An antibody approaching this site has to accommodate several kinds of chemistry at once. The surface runs from a charged helix end, through a strand in which polar and hydrophobic side chains lie side by side, into loops that offer backbone atoms for hydrogen bonding. Polar groups buried there need partners to replace the water they lose, and nonpolar groups need a matching shape. The target was a winged helix-turn-helix domain-containing protein from Cyanophyceae, possibly a single domain of it, and the binder was an antibody Fv. Every structure and outcome here came from computational prediction, not laboratory measurement.

Target sequence: MVRLIRLIQYYRDRDGTYELAEGSCLNTKLPYYQIARSIGITYEECVRLFKKLKGIVIYKRGGQIIVKDWGKLEAASIAARN

Starting design: VH: QVQLQESGPGLVKPSETLSLTCTVSGGSVSSSRLHWGWIRQPPGKGLEWIGSIDYSGSTTYNPSLKSRVTISVDTSKNQFSLKMNSMTAADTAVYYCARLLRFTRGPSGSYISYAFEYWGQGTLVTVSS VL: QSALTQPPSVSGAPGQRVAISCTGSSAVISDRSFVHWYQQLPRTAPKLLIYGNHHRASGVPDRFSGSQSGTSASLVITGLQPEDEADYFCQSTDSITGANVFGTGTKVTVL

Co-folded model of the target and the binder:
């Protein structure tokens, strides 16, 4: 969980975001398989982690990632460390 | 799907004020994340950004037009509007309204950019006696 | 002069590659900026084609690509098709003034 959230925050800072009505969308598309490879987890575990972030992060087919609330995402990272 | 439609007079006399309205459907001008803008294109020529507005009524204008342009938003009608004073023949153009996306990059040196995501069909405004 | 300069026209045969340059000052194009591209078919409104230097808008074919280096951006069309005959505009936001600036426009002709 922590490594997933750090990856999302890294691409926010590196490549930027644009604002949709539903949240902040990463400019860079990150499909599940690419995320899983990047943080050293299985595809299935990546899917499960996004399910746990339901309500904070929207994942759309093709790797579109929309963050509804950056503060809640950071809080989820802190909670996952403890 | 979001749709934008310009409305207003197609003919304006020299020195008079242009007044245009953009009606938004399939979306809301009340969104705190989105911006709304006006662009014009003289026949056979390029595009010129006129100005932009957000849900709160905060505006940004093209510096070359700022002295004679006013943009407003009416959240109850789901509309935003353009007024341009002191019209001349040089202001003859197709006028577009658009929905803007706000882009940001980097936490320490925030670069802010706008893209024009959805455009209205455009309306021709002719300035003539 | 316009802050974003494009060639007035480029042409190619079907299946060929064409490239459109977009150049400006460091205030409008830099390694920190975003350049967007629009396609305008005859007698129609512009349509967002490329955003954030190189990301394709929804429904845009893979033959369209964008890039940025230094004070220059480029739109490339590979496998040129008759329906690609249009005007193309780059656009950025000036980092000093906050003004949205369109390029001078390029007419693409398919031979």

HC and LC denote the binder's heavy and light chains, each numbered sequentially. Each candidate was made from the running best and compared with it, beginning with the starting design.

The first candidate carried HC R33L in CDR-H1. The arginine had formed a salt bridge with target E19, hydrogen-bonded to the backbone of target K68, and packed against target E19, L20, A21 and G23. Predicted binding was greatly reduced. The complex could not be modelled with confidence, so no new contacts could be assigned. Leucine has neither charge nor a side-chain hydrogen-bond donor, and the loss of arginine's polar interactions was the likely cause.

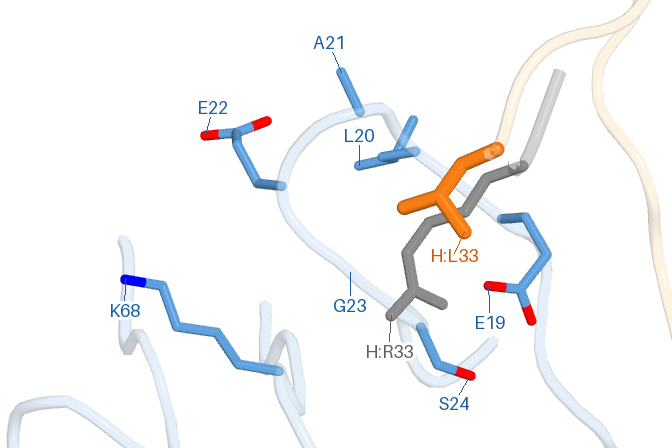
HC R33L near target E19, L20, A21, E22, G23, S24 and K68, with the old side chain in gray, the new one in orange and target residues in blue. In every panel, a dashed line is a polar contact in that particular model; some don't hold up in repeat predictions, and the text doesn't count them.

HC F103L altered a CDR-H3 phenylalanine that rested against target Y18 and N27. The calculation strongly disfavored it. No reliable binding arrangement emerged. Leucine is also hydrophobic, which suggested that the size or flat shape of the ring mattered as well.

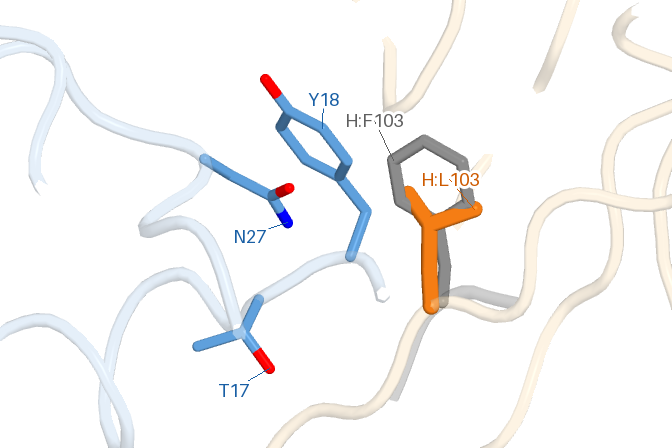
HC F103L with target T17, Y18 and N27.

HC R105K replaced a CDR-H3 arginine that donated a hydrogen bond to the backbone of target R14. Predicted binding was essentially unchanged, and the running best was retained. The lysine lay against target G16 and lacked the hydrogen bond. That bond therefore appeared dispensable, at least when another long, positively charged side chain took over.

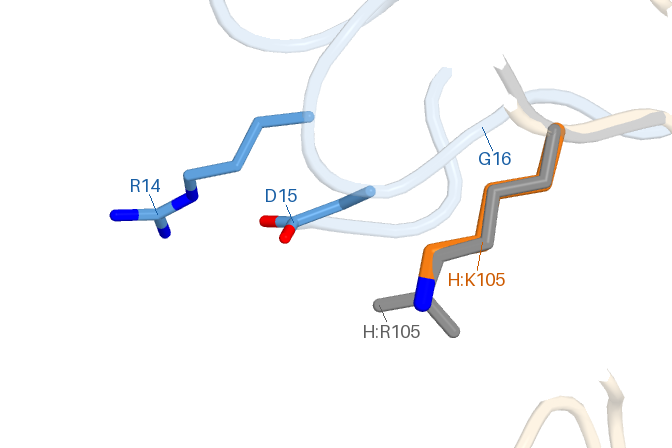
HC R105K with target R14, D15 and G16.

In CDR-L1, LC F34Y added a hydroxyl to a ring that only grazed target D15, G16 and N27. Predicted affinity decreased. The tyrosine nevertheless hydrogen-bonded to the backbone of target D15 and to target N27, so the contacts did not explain the result. Possibly the new bonds failed to repay the cost of removing water from the hydroxyl and its partners.

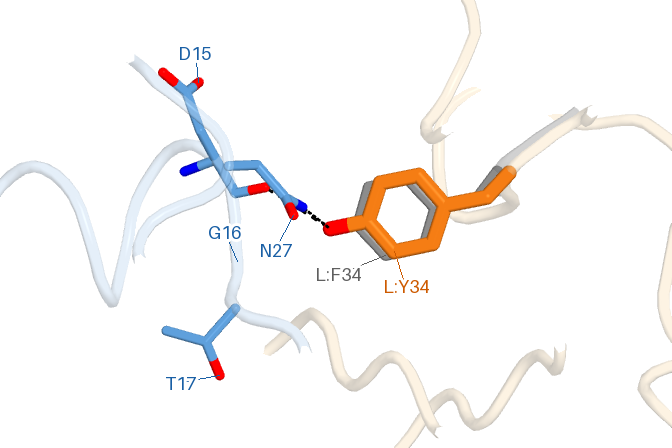
LC F34Y with target D15, G16, T17 and N27.

HC R33H returned to the arginine that paired with target E19, reached the K68 backbone and lay along the E19 to G23 stretch. This candidate showed reduced predicted binding, though less severely than the leucine variant. Histidine still packed on target E19, L20 and A21 and hydrogen-bonded to the A21 backbone, while LC H55 gained contact with target T28. The salt bridge and the G23 and K68 contacts were gone. A shorter, mostly neutral polar ring seemed able to replace only part of what arginine supplied.

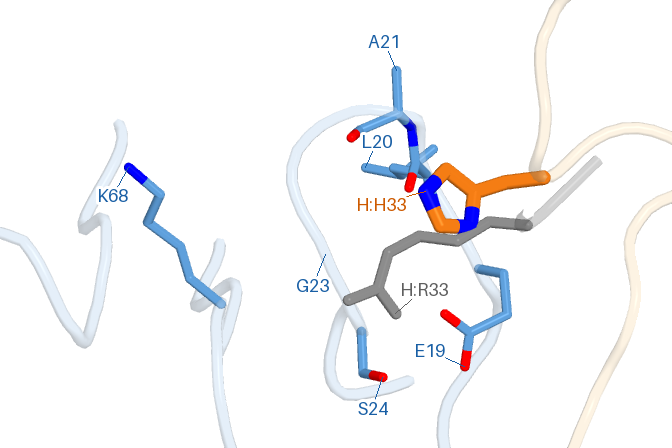
HC R33H with target E19, L20, A21, G23, S24 and K68.

LC Y51E changed a framework tyrosine that packed against target Y18. The result was a large decrease in predicted affinity. The glutamate scarcely reached Y18, and new packing of HC R102 on target E19 and of HC R105 on target D15 and G16 did not compensate. Exchanging an aromatic surface for a small, strongly hydrated carboxylate probably left Y18 poorly covered.

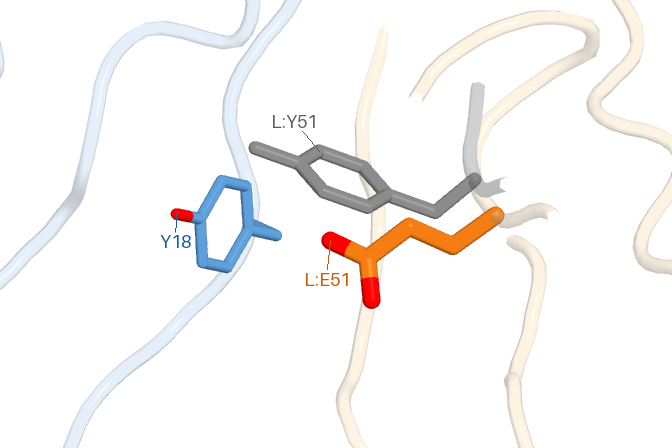
LC Y51E with target Y18.

LC S30G removed the side chain of a CDR-L1 serine that had no persistent contact with the target. The calculation had no clear preference, so the serine was kept. Glycine made no stable contact either. Elsewhere, LC Y51 picked up target N27 and LC H55 picked up target T28, while HC R33 lost its bond to the target K68 backbone. These shifts apparently balanced out or mattered little.

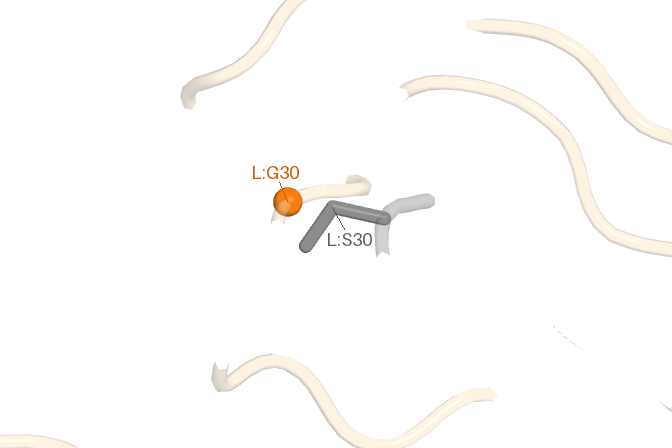
LC S30G, with no target residue close enough to be drawn.

HC L34W enlarged a CDR-H1 leucine that sat against target L20. Predicted binding fell sharply. The model could not place the binder confidently. A likely explanation was that the rigid indole did not fit the space occupied by leucine, either crowding the target or distorting the loop beside HC R33.

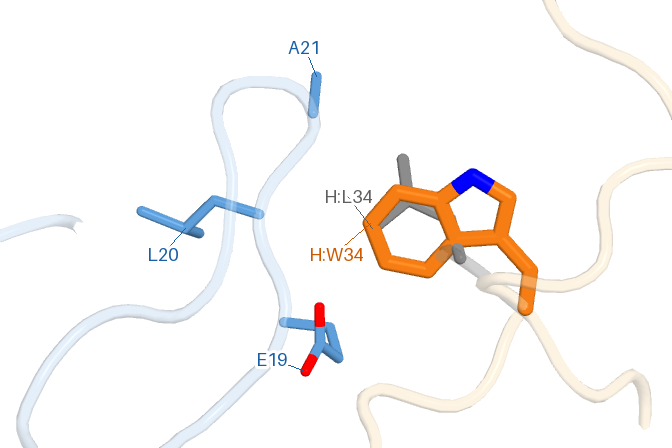
HC L34W with target E19, L20 and A21.

HC T104V exchanged a hydroxyl for a methyl group in CDR-H3. The threonine had bonded to target T17 both through its side chain and backbone to backbone. The mutation was disfavored by the calculation. Valine preserved the backbone pairing but could not make the side-chain hydrogen bond. Because the two residues are nearly the same shape, the difference pointed to the value of a polar group here.

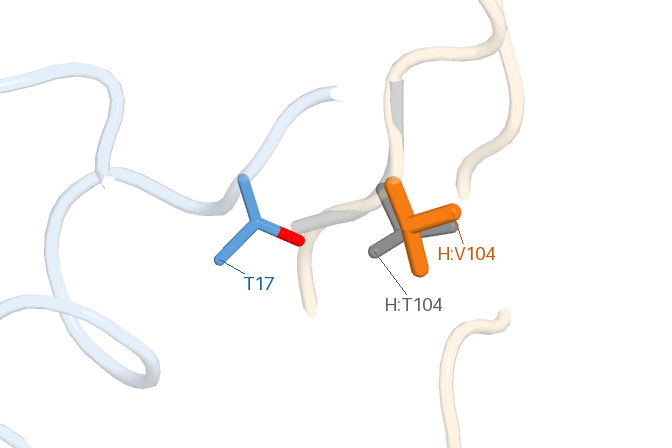
HC T104V with target T17.

HC G106T introduced a side chain at a CDR-H3 glycine that only brushed target D13. Predicted affinity stayed about level, and the mutation was not carried forward. The threonine found no lasting partner. HC P107 came against target R12 and LC H55 against target T28, while HC T104 lost its side-chain bond to target T17. The new packing may have offset that loss.

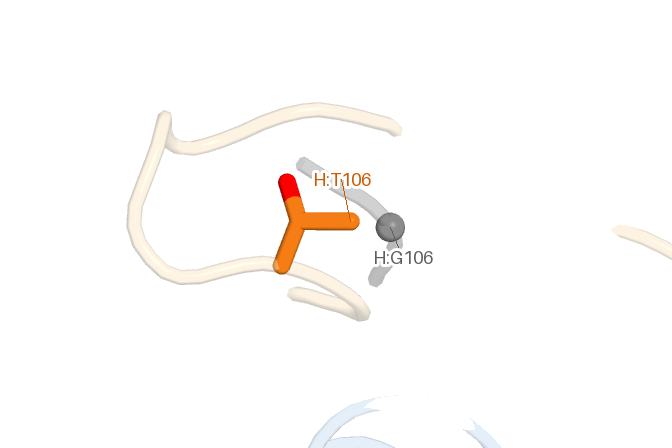
HC G106T, with the old binder laid onto the new pose and no target residue close enough to be drawn.

LC V28N made a CDR-L1 position polar where valine had not steadily touched the target. Predicted binding was effectively unchanged, leaving the running best in place. The asparagine also stayed out of contact. HC R105 gained packing on target G16, and HC R33 lost its bond to the target K68 backbone, suggesting again that this bond was a minor part of the arginine's role.

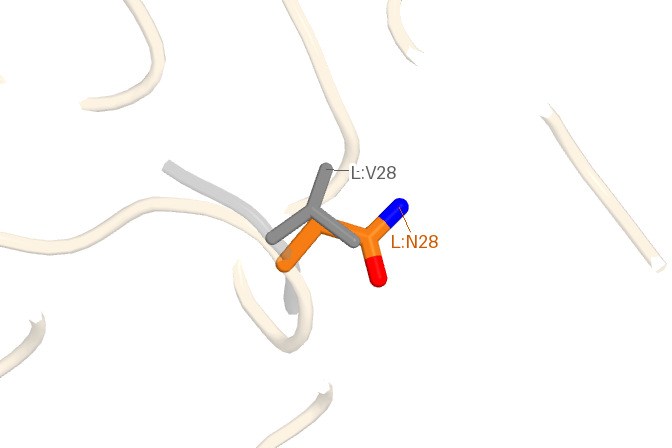
LC V28N, with no target residue close enough to be drawn.

HC F103M put a flexible thioether in place of the ring that contacted target Y18 and N27. Predicted affinity decreased, although less than with leucine. Methionine kept the contact with Y18 but not that with N27. Its length and flexibility may have let it cover part of the ring's footprint, which branched leucine apparently could not do.

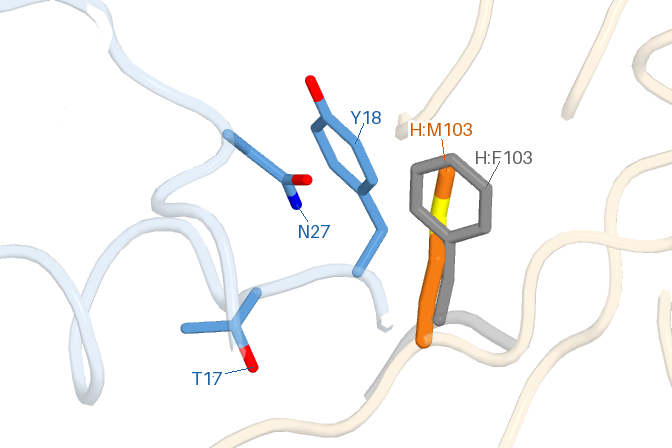
HC F103M with target T17, Y18 and N27.

HC S31N lengthened a CDR-H1 serine that lay just at the edge of contact with target A21. Predicted binding improved, and this candidate became the running best. The asparagine packed on A21 and hydrogen-bonded to its backbone, probably because the amide reached farther than the serine hydroxyl. HC L101 also gained contact with target L20, and HC R105 with target D15 and G16. HC F103 no longer touched target N27, which suggested that Y18 was its more important partner.

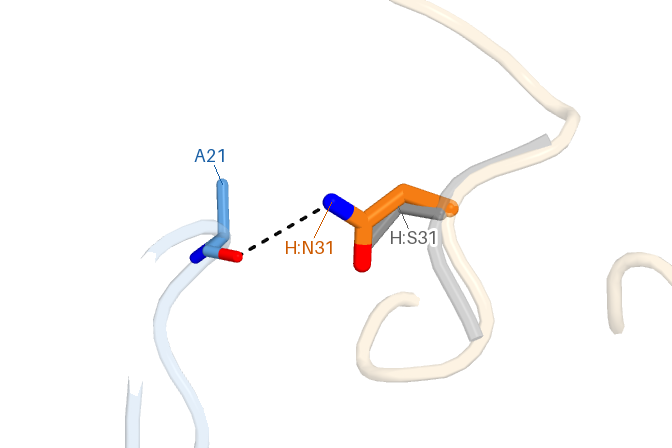
HC S31N with target A21.

LC H55N was made in CDR-L2 of the design carrying HC S31N. There, the histidine hydrogen-bonded to the backbone of target N27 and packed on target K29. The calculation strongly favored the mutation, and it was carried forward into a new running best. Asparagine gave up K29, kept the backbone bond and also bonded to the N27 side chain. In addition, the LC G52 backbone formed a hydrogen bond to N27 and LC F34 packed on target G16, while HC L101 lost target L20. The compact amide, both a donor and an acceptor, probably let the loop settle more closely around N27.

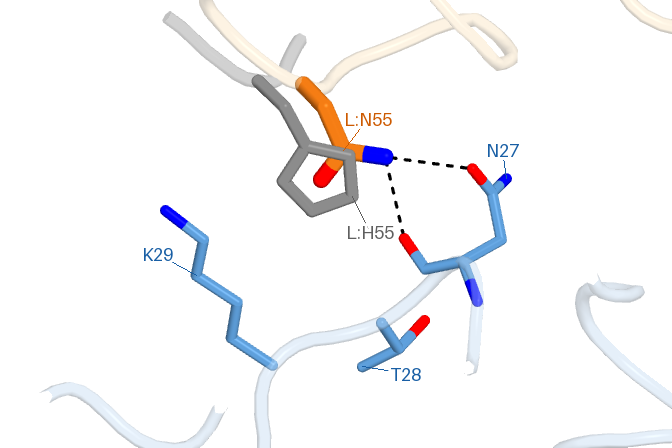
LC H55N with target N27, T28 and K29.

HC F103V was tried with both asparagines present, in a design where the phenylalanine packed on target Y18. Predicted binding was severely reduced. As with leucine, the modelled complex was too uncertain to interpret. Short, branched valine presumably could not cover Y18, and the added polar contacts elsewhere did not make up for it.

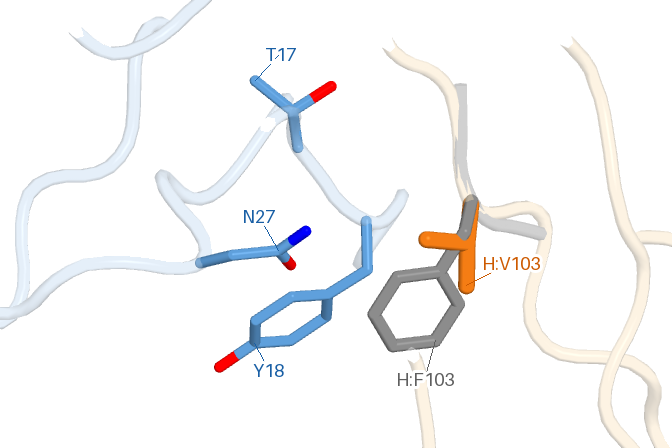
HC F103V with target T17, Y18 and N27.

The best design overall combined HC S31N and LC H55N. Its interface was modelled with confidence, and its predicted binding was much improved over that of the starting design.

Final design: VH: QVQLQESGPGLVKPSETLSLTCTVSGGSVSNSRLHWGWIRQPPGKGLEWIGSIDYSGSTTYNPSLKSRVTISVDTSKNQFSLKMNSMTAADTAVYYCARLLRFTRGPSGSYISYAFEYWGQGTLVTVSS VL: QSALTQPPSVSGAPGQRVAISCTGSSAVISDRSFVHWYQQLPRTAPKLLIYGNHNRASGVPDRFSGSQSGTSASLVITGLQPEDEADYFCQSTDSITGANVFGTGTKVTVL

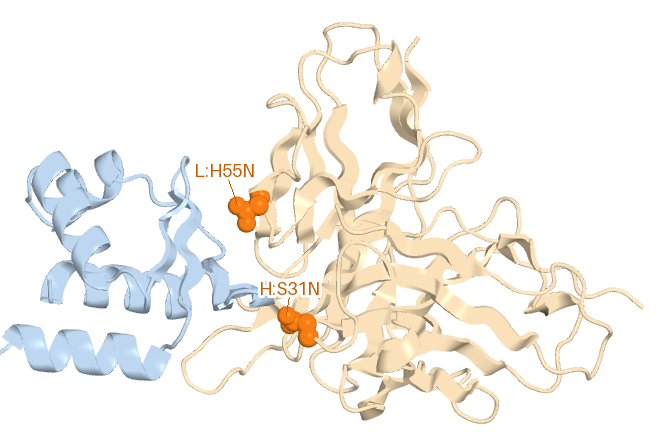
The whole final complex, with the target in pale blue, the binder in pale orange and the side chains that differ from the start as orange spheres.

Taken together, the predictions favored a binder that surrounded target Y18 with the aromatic rings of HC F103 and LC Y51, alongside HC L101. They favored a long cationic side chain, HC R33, opposite target E19, and a medium-sized hydrophobic one, HC L34, against target L20 and A21. CDR-H3 paired with the target strand through the backbones of HC R102 and T104, with a hydroxyl preferred at HC 104 for target T17. The side chains of HC L101 and R102 were not varied. On either flank, asparagine was favored at HC 31 for the target A21 backbone and at LC 55 for target N27.

The calculation disfavored nonaromatic replacements at HC 103, a carboxylate at LC 51, loss of the charge at HC 33, tryptophan at HC 34 and valine at HC 104. It also disfavored tyrosine at LC 34, where extra hydrogen bonds came with lower predicted affinity. The mutations tried at HC 105, HC 106, LC 28 and LC 30 made little predicted difference. The computed gains came from keeping the central contacts intact and placing small amides where they could reach polar groups on the target's loops.